The target is an Ig-like domain-containing protein from an unclassified Erwinia, possibly just one domain of it. Its site consists mostly of loops, with a short piece of strand. The binder is a nanobody, numbered sequentially along its chain. All structures and binding outcomes here are predictions, with no affinity measurements behind them.

Target sequence: QVDDLEVAADGLSITGTGEPGASITVRDADGNVISLPGTVVGEDGNFTVSLNIPQTNGETLSVTQTDEAGNPSDPATVDAGDTTPPAQVDDLEVAADGLSITG

Starting nanobody: QVQLVESGGGSVQAGGSLRLSCAASGVTDNIFSEGWFRQAPGKQREFVAAITVKKGKTYYADSVKGRFTITRDNAKNTMYLQMDSLKPEDTAVYYCNANVQYDNGEADVYWGQGTQVTVSS

Co-folded model of the target and the binder:
């Protein structure tokens, strides 16, 4: 199972740790795969997976790793930050810094 | 099963505008979202904008907010990127992609071949 999950402030990537060589998949709350394919946990146990769609509204995301034999892990969850300004007012928002604290 | 063809790239002076198109064909019923990414020489590919098919929700990289507008004509399966107030740092090859979600939980991402945008100062 992956660990140390953190969603970047821009919602475009997730960092974490897992089993070297495992493939990383990210799903949204509806079960849609939103990760770009091809992310593999590095030899140091770290990964950074890129997302097709920014997640900036506090969404709960599900991350699985699949080993080289094709065995998926139990999912781990992580919440995205809420950095998207509301659309109903002329609300000026400075893009949120990546004030992430990683393990 | 999905083919994506970009068009509309070219050269423009800083401050100018371009409109990119991405026409999707093939088995397009399962497209969940489409997006634009770009890659400048010597740099990693970066996210530019995305739109979801059902809800039409749009997303932008901070570097393009207020200058770029993504839209999609669902009847024509064609996505557009209106690029205004262009800067030399917008120079890159622009790729569209489509995120396809299947009923069985599988997914694929399809990419176009890219279109060059060059912004000169």
């Amino acid at each position: 199972q992956v660990d140390d999950l953190e969603v970047a402030a821009d919602g475009l990537s997730i960092t974490g740790t897992g089993e070297p060589g495992a493939s990383i998949t990210v799903r949204d709350a509806d079960g849609n795969v939103i990760s770009l394919p091809g992310t593999v946990v590095g030899e140091d146990g770290n990964f950074t997976v890129s997302l097709n769609i920014p997640q900036t509204n506090g969404e709960t995301l599900s991350v699985t790793q699949t080993d080289e034999a094709g065995n998926p892990s139990d999912p781990a969850t992580v919440d995205a930050g809420d950095t998207t300004p509301p659309a109903q007012v002329d609300d000026l928002e400075v893009a949120a810094d990546g004030l992430s604290i990683t393990g | 099963q999905v083919q994506l063809v970009e068009s509309g790239g070219g050269s423009v002076q800083a401050g100018g505008s371009l409109r990119l198109s991405c026409a999707a064909s093939g088995v397009t019923d399962n497209i969940f979202s489409e997006g634009w990414f770009r890659q400048a020489p010597g740099k990693q590919r970066e996210f530019v904008a995305a739109i979801t098919v059902k809800k039409g929700k749009t997303y932008y990289a901070d570097s393009v907010k207020g200058r770029f507008t993504i839209t999609r004509d669902n009847a024509k399966n064609t996505m557009y990127l209106q690029m205004d107030s262009l800067k030399p740092e917008d120079t890159a090859v622009y790729y569209c992609n489509a995120n396809v979600q299947y009923d069985n939980g599988e997914a694929d991402v399809y990419w176009g071949q890219g279109t060059q945008v060059t912004v000169s100062s």

The site spans target residues R27 to P37 and N52 to P54, plus L12. Initially, the nanobody's CDR3 lies along target V33, P37 and N52, while framework side chains cover target L12, L36 and P54. Each round alters the reference, the best design so far, and is compared with it.

Round 1 combines S33A in CDR1 with N99Q in CDR3, and the predicted result is about level. A33 settles against target I53, which serine only grazes. Q99 keeps the hydrogen bond to the target's V33 backbone, adds one to N52 and reaches I34, while binder F37 loses target L36. The starting design remains the reference.

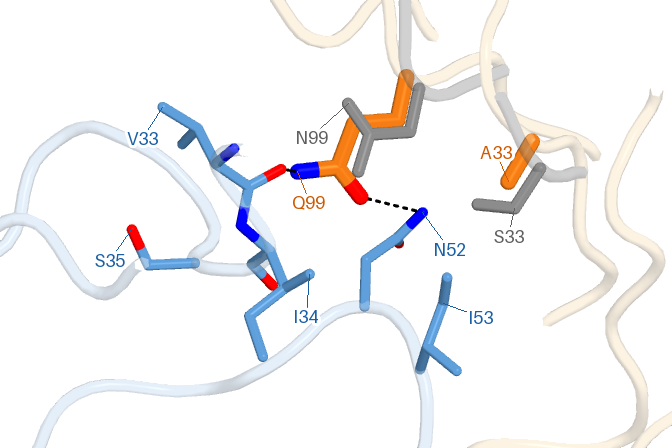
N99Q and S33A beside target V33, I34, N52 and I53, with old side chains gray, new ones orange and target residues blue. Throughout, dashed lines are the polar contacts of just the one model drawn; the text counts only contacts that most of the models share.

In round 2, Q101N in CDR3 brings a predicted gain and becomes the reference. Both amides rest against target N32 and V33 and hydrogen-bond to the V33 backbone, and binder F37 loses target L36. The contacts do not explain the gain, though a shorter side chain may give up less freedom in forming the same bond.

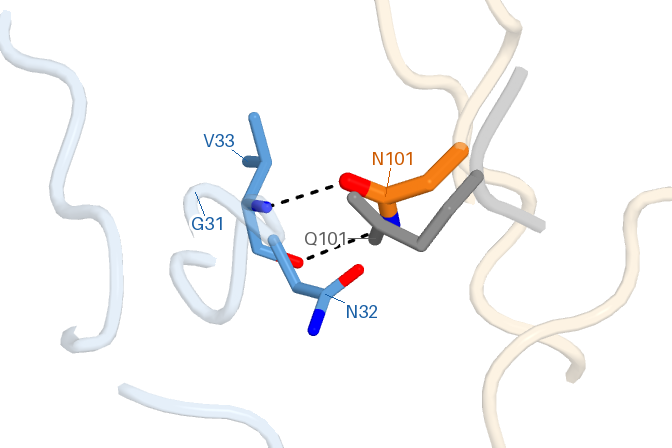
Q101N next to target G31, N32 and V33.

Round 3 pairs Y59M in CDR2 with N101M, for a large predicted loss. The variant cannot be placed reliably on the target. Methionine replaces both the ring covering target I53 and P54 and the amide bonded to the V33 backbone, so either change could be responsible.

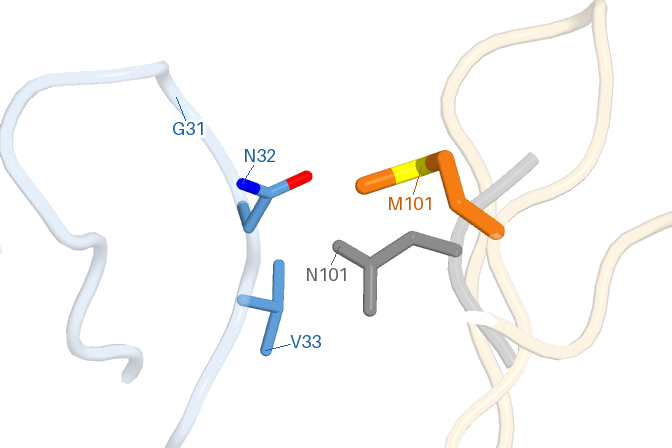
N101M near target G31, N32 and V33, overlaid on the earlier pose.

F32S in CDR1, round 4, produces a large predicted loss, and no dependable binding mode emerges. Binder F32 lies against target N32 and I53 in the reference. Serine is probably too small to fill that space.

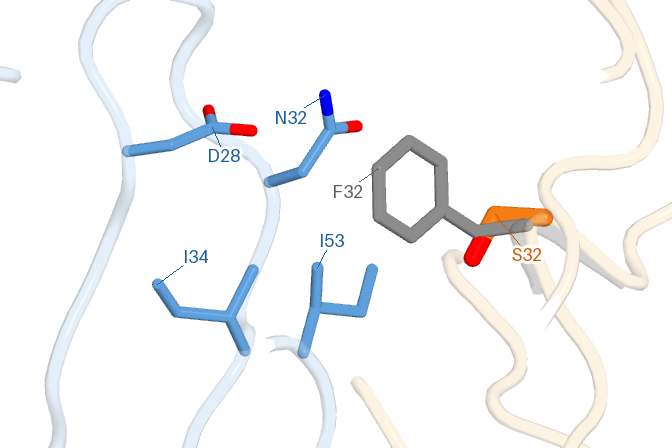
F32S among target D28, N32, I34 and I53, overlaid on the earlier pose.

Round 5 makes Y59H and, in CDR3, G105N. The predicted loss is large, and the binder's position becomes uncertain. Histidine offers a smaller, more polar ring to target I53 and P54. G105 bonds to target R27 through its backbone, perhaps in a shape that suits glycine. The two effects cannot be separated.

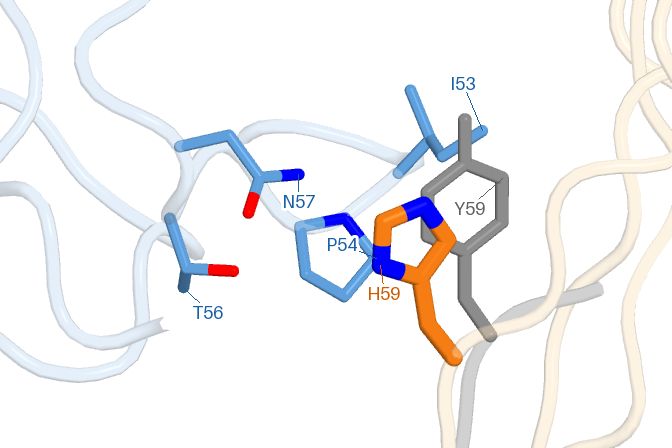
Y59H beside target I53, P54, T56 and N57.

Round 6 joins F32S to N101G and gives a large predicted loss. The binder shifts: S32 touches target N32 and bonds to the V33 backbone, while G101 only brushes V33. Binder A50, T52 and K55 pick up target I53, N32 and D30 respectively, but F47 leaves target L12 and Y59 leaves P54. F32S is already costly alone, so the glycine's share is unclear.

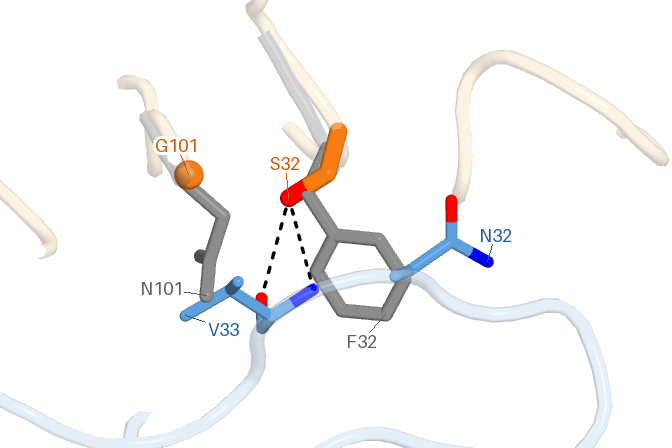
F32S and N101G at target N32 and V33, with the old binder overlaid on the new pose.

With S33Q and the CDR2 change T52I, round 7 shows a large predicted loss and no settled arrangement. Both original residues sit just within reach of target I53. Enlarging them together may crowd that spot, but this round cannot single out either.

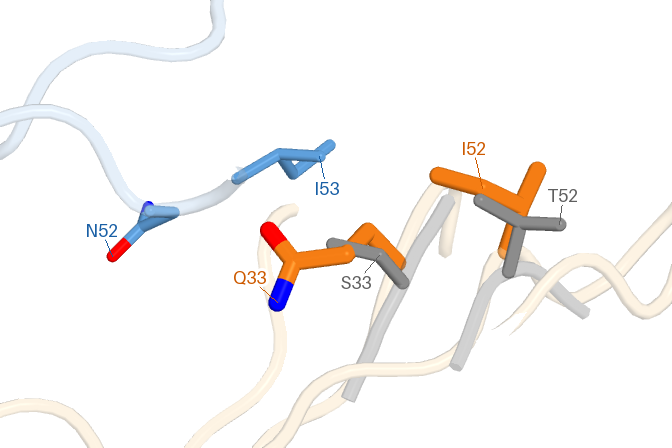
S33Q and T52I near target N52 and I53.

Round 8, F32I with Y59L, comes out as a large predicted loss, with the complex poorly defined. Both original rings touch target I53. Their replacements are hydrophobic but smaller and branched, which suggests that nonpolar character alone is insufficient in at least one position.

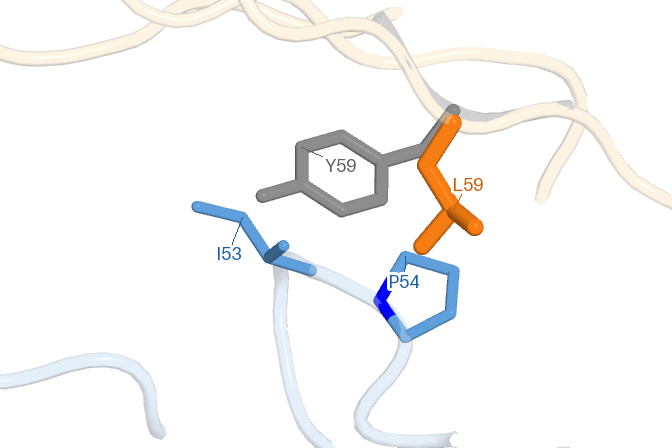
Y59L by target I53 and P54, overlaid on the earlier pose.

Round 9 makes N101Q and V109F in CDR3, and the pair earns a predicted gain. Position 101 keeps its contacts. Valine at 109 reaches target L36 and P37, whereas phenylalanine also covers S35 and N52. Binder S33 now hydrogen-bonds to target N52 as N97 lets go, and binder F37 meets target L36 and N52. Since N101Q undoes an earlier gain, the broad ring is the likelier source, though it is not tested alone. Both changes enter the reference.

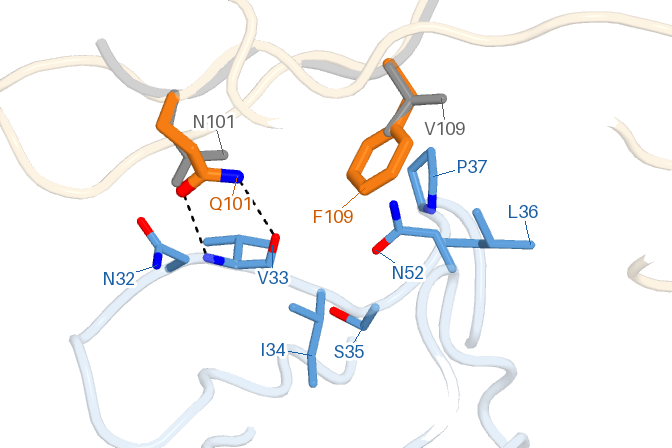
V109F and N101Q along target N32 to P37 and N52, with the old binder overlaid on the new pose.

In round 10, S33Y and F109L lead to a large predicted loss, leaving no trustworthy placement. Tyrosine replaces the small serine bonded to target N52, and leucine replaces the ring spanning target S35, L36, P37 and N52. Crowding, reduced coverage or both could be at work.

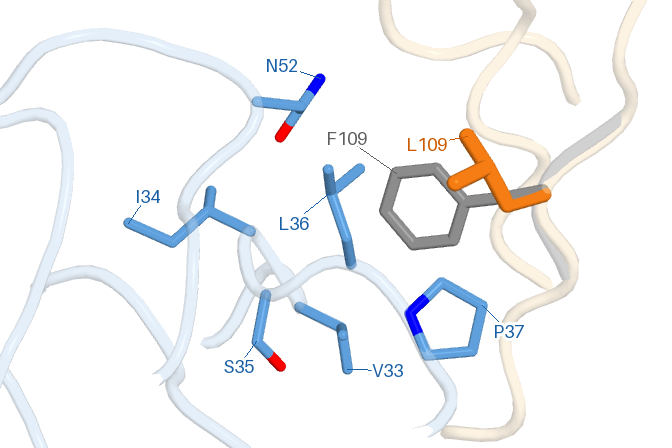
F109L near target S35, L36, P37 and N52, overlaid on the earlier pose.

Y59F, in round 11, leaves predicted binding essentially unchanged. Phenylalanine covers target I53 and P54 just as tyrosine does, so the hydroxyl appears dispensable. The reference keeps Y59.

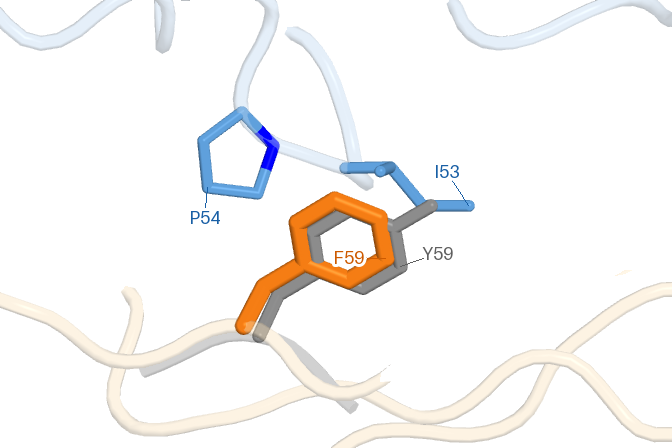
Y59F against target I53 and P54.

Round 12 combines G56I in CDR2 with Q101R, and a large predicted loss follows, without a credible bound position. G56 has no lasting target contact, although a branched residue could strain its loop. Arginine may be too long to reproduce the amide's bond to the target's V33 backbone.

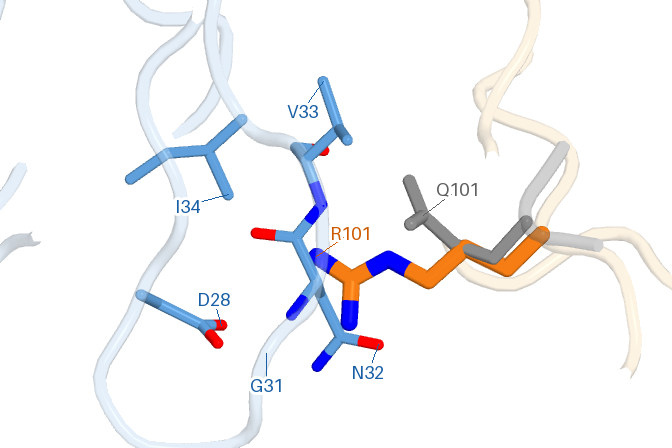
Q101R near target D28, N32 and V33, overlaid on the earlier pose.

For round 13, G56L and Y59R amount to a predicted loss. Position 56 still makes no steady contact. R59 keeps target I53 and P54, bonds to the P54 backbone and forms a salt bridge with target E59. Elsewhere, binder F32 loses target I53, F37 loses target L36, and N99 loses its hydrogen bond to target N52. The new polar contacts may not repay those losses, and L56 could carry its own cost.

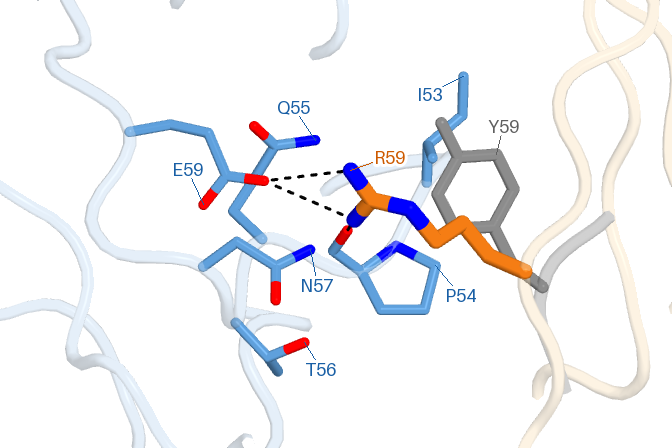
Y59R beside target I53, P54 and E59.

Round 14 makes T52I and Q101N, yielding a predicted gain and a new reference. I52 presses against target I53, a good nonpolar match that threonine scarcely reaches, while binder F32 loses that contact. N101 keeps the glutamine's contacts with target N32 and V33. Q101N helps alone in round 2, so the isoleucine's contribution is uncertain. Its tolerance here does point toward S33Q as the trouble in round 7.

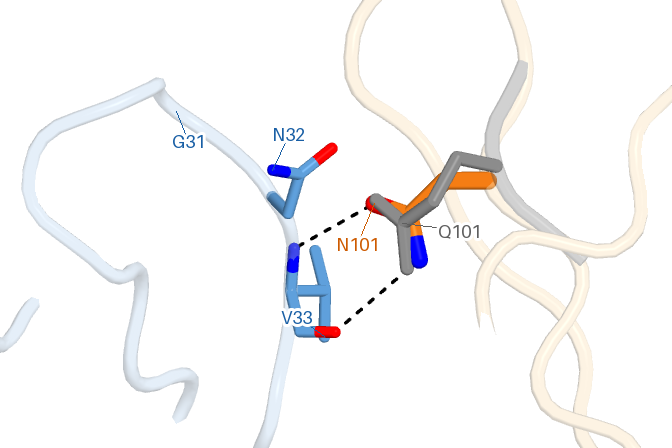
Q101N beside target G31, N32 and V33.

N99H and G105Y together, in round 15, incur a large predicted loss, and the binder finds no reliable seat. N99 bonds to both target N52 and the V33 backbone, a bridge that a rigid histidine ring may not match. Tyrosine also replaces the glycine whose backbone bonds to target R27. Either could disrupt CDR3.

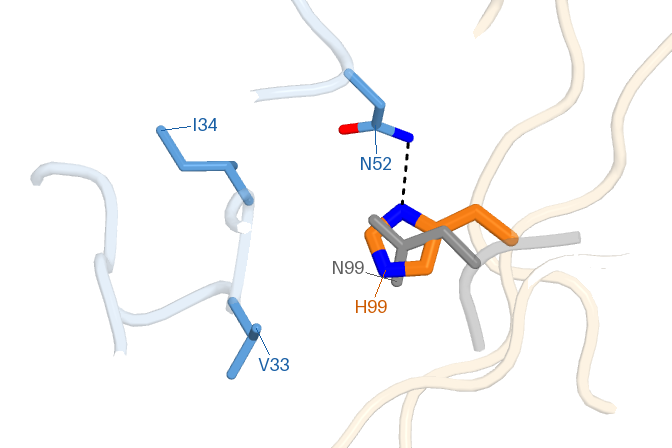
N99H near target V33, I34 and N52.

Round 16 pairs Y59F with F109I and registers a large predicted loss. F59 retains target I53 and P54, and binder F32 regains I53. I109 holds target L36 and P37 but gives up S35 and N52. Because Y59F alone is neutral in round 11, the reduced coverage at 109 is the probable cause.

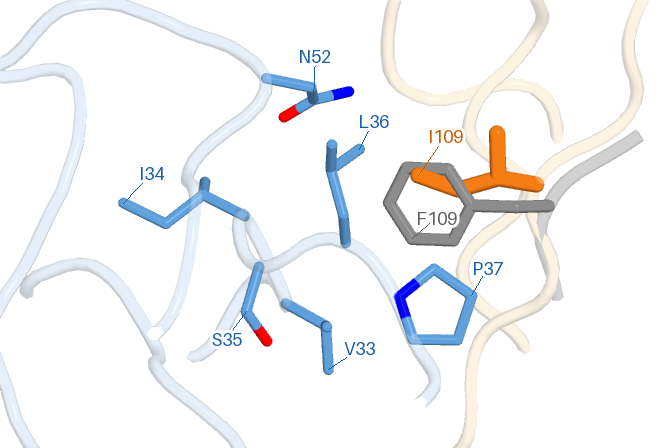
F109I facing target S35, L36, P37 and N52.

Round 17 adds hydroxyls through F32Y and F109Y, and the outcome is a predicted loss. Y32 keeps target N32, reaches I53 and hydrogen-bonds to D28. Y109 keeps the phenylalanine's contacts and bonds to the target's S35 backbone. Binder S33 also meets target I53, but N99 loses its hydrogen bond to target N52. The new bonds may not offset that loss and the cost of taking the hydroxyls out of water. Neither change is isolated.

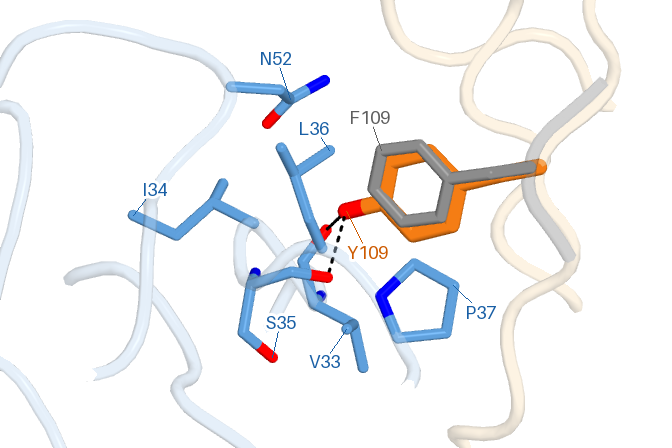
F109Y alongside target S35, L36, P37 and N52.

The best design is the round 14 reference, carrying T52I, Q101N and V109F. It shows a large predicted gain over the start, with a confidently modelled interface.

Final nanobody: QVQLVESGGGSVQAGGSLRLSCAASGVTDNIFSEGWFRQAPGKQREFVAAIIVKKGKTYYADSVKGRFTITRDNAKNTMYLQMDSLKPEDTAVYYCNANVNYDNGEADFYWGQGTQVTVSS

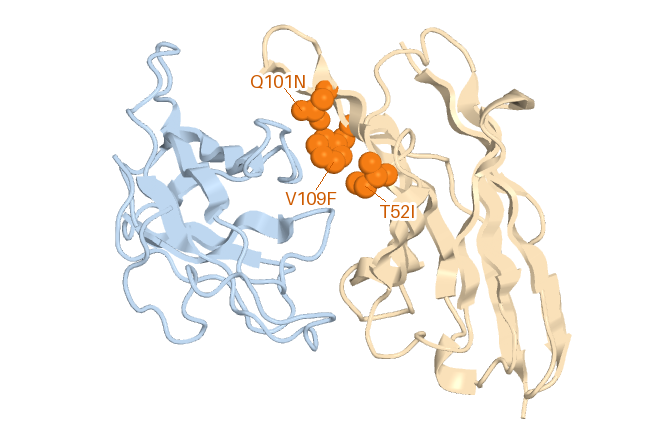
The final complex, with the target pale blue, the binder pale orange and the side chains that differ from the start as orange spheres.

Against this target, the predictions favor aromatic cover around a few hydrogen bonds. Binder position 109 does best with phenylalanine across target S35, L36, P37 and N52. Position 59 takes tyrosine or phenylalanine over target I53 and P54, and position 32 favors phenylalanine beside target N32. Isoleucine fits at 52 against target I53. Framework F37 and F47, never varied, cover target L36, N52, L12 and P54.

The favored polar contacts come from amides at binder 99 and 101, which bond to the target's V33 backbone. Asparagine is preferred at 101, while glutamine also appears tolerated at 99. A small residue suits binder 33, where serine bonds to target N52, and G105 supplies a backbone bond to target R27.

The predictions argue against serine at binder 32 and, probably, isoleucine at 109. With less certainty, since the evidence comes from paired changes, they also disfavor bulk at 33, replacing G56 or G105, removing the amides at 99 or 101, and residues other than tyrosine or phenylalanine at 59. Extra hydrogen bonds or a salt bridge do not by themselves ensure a predicted gain.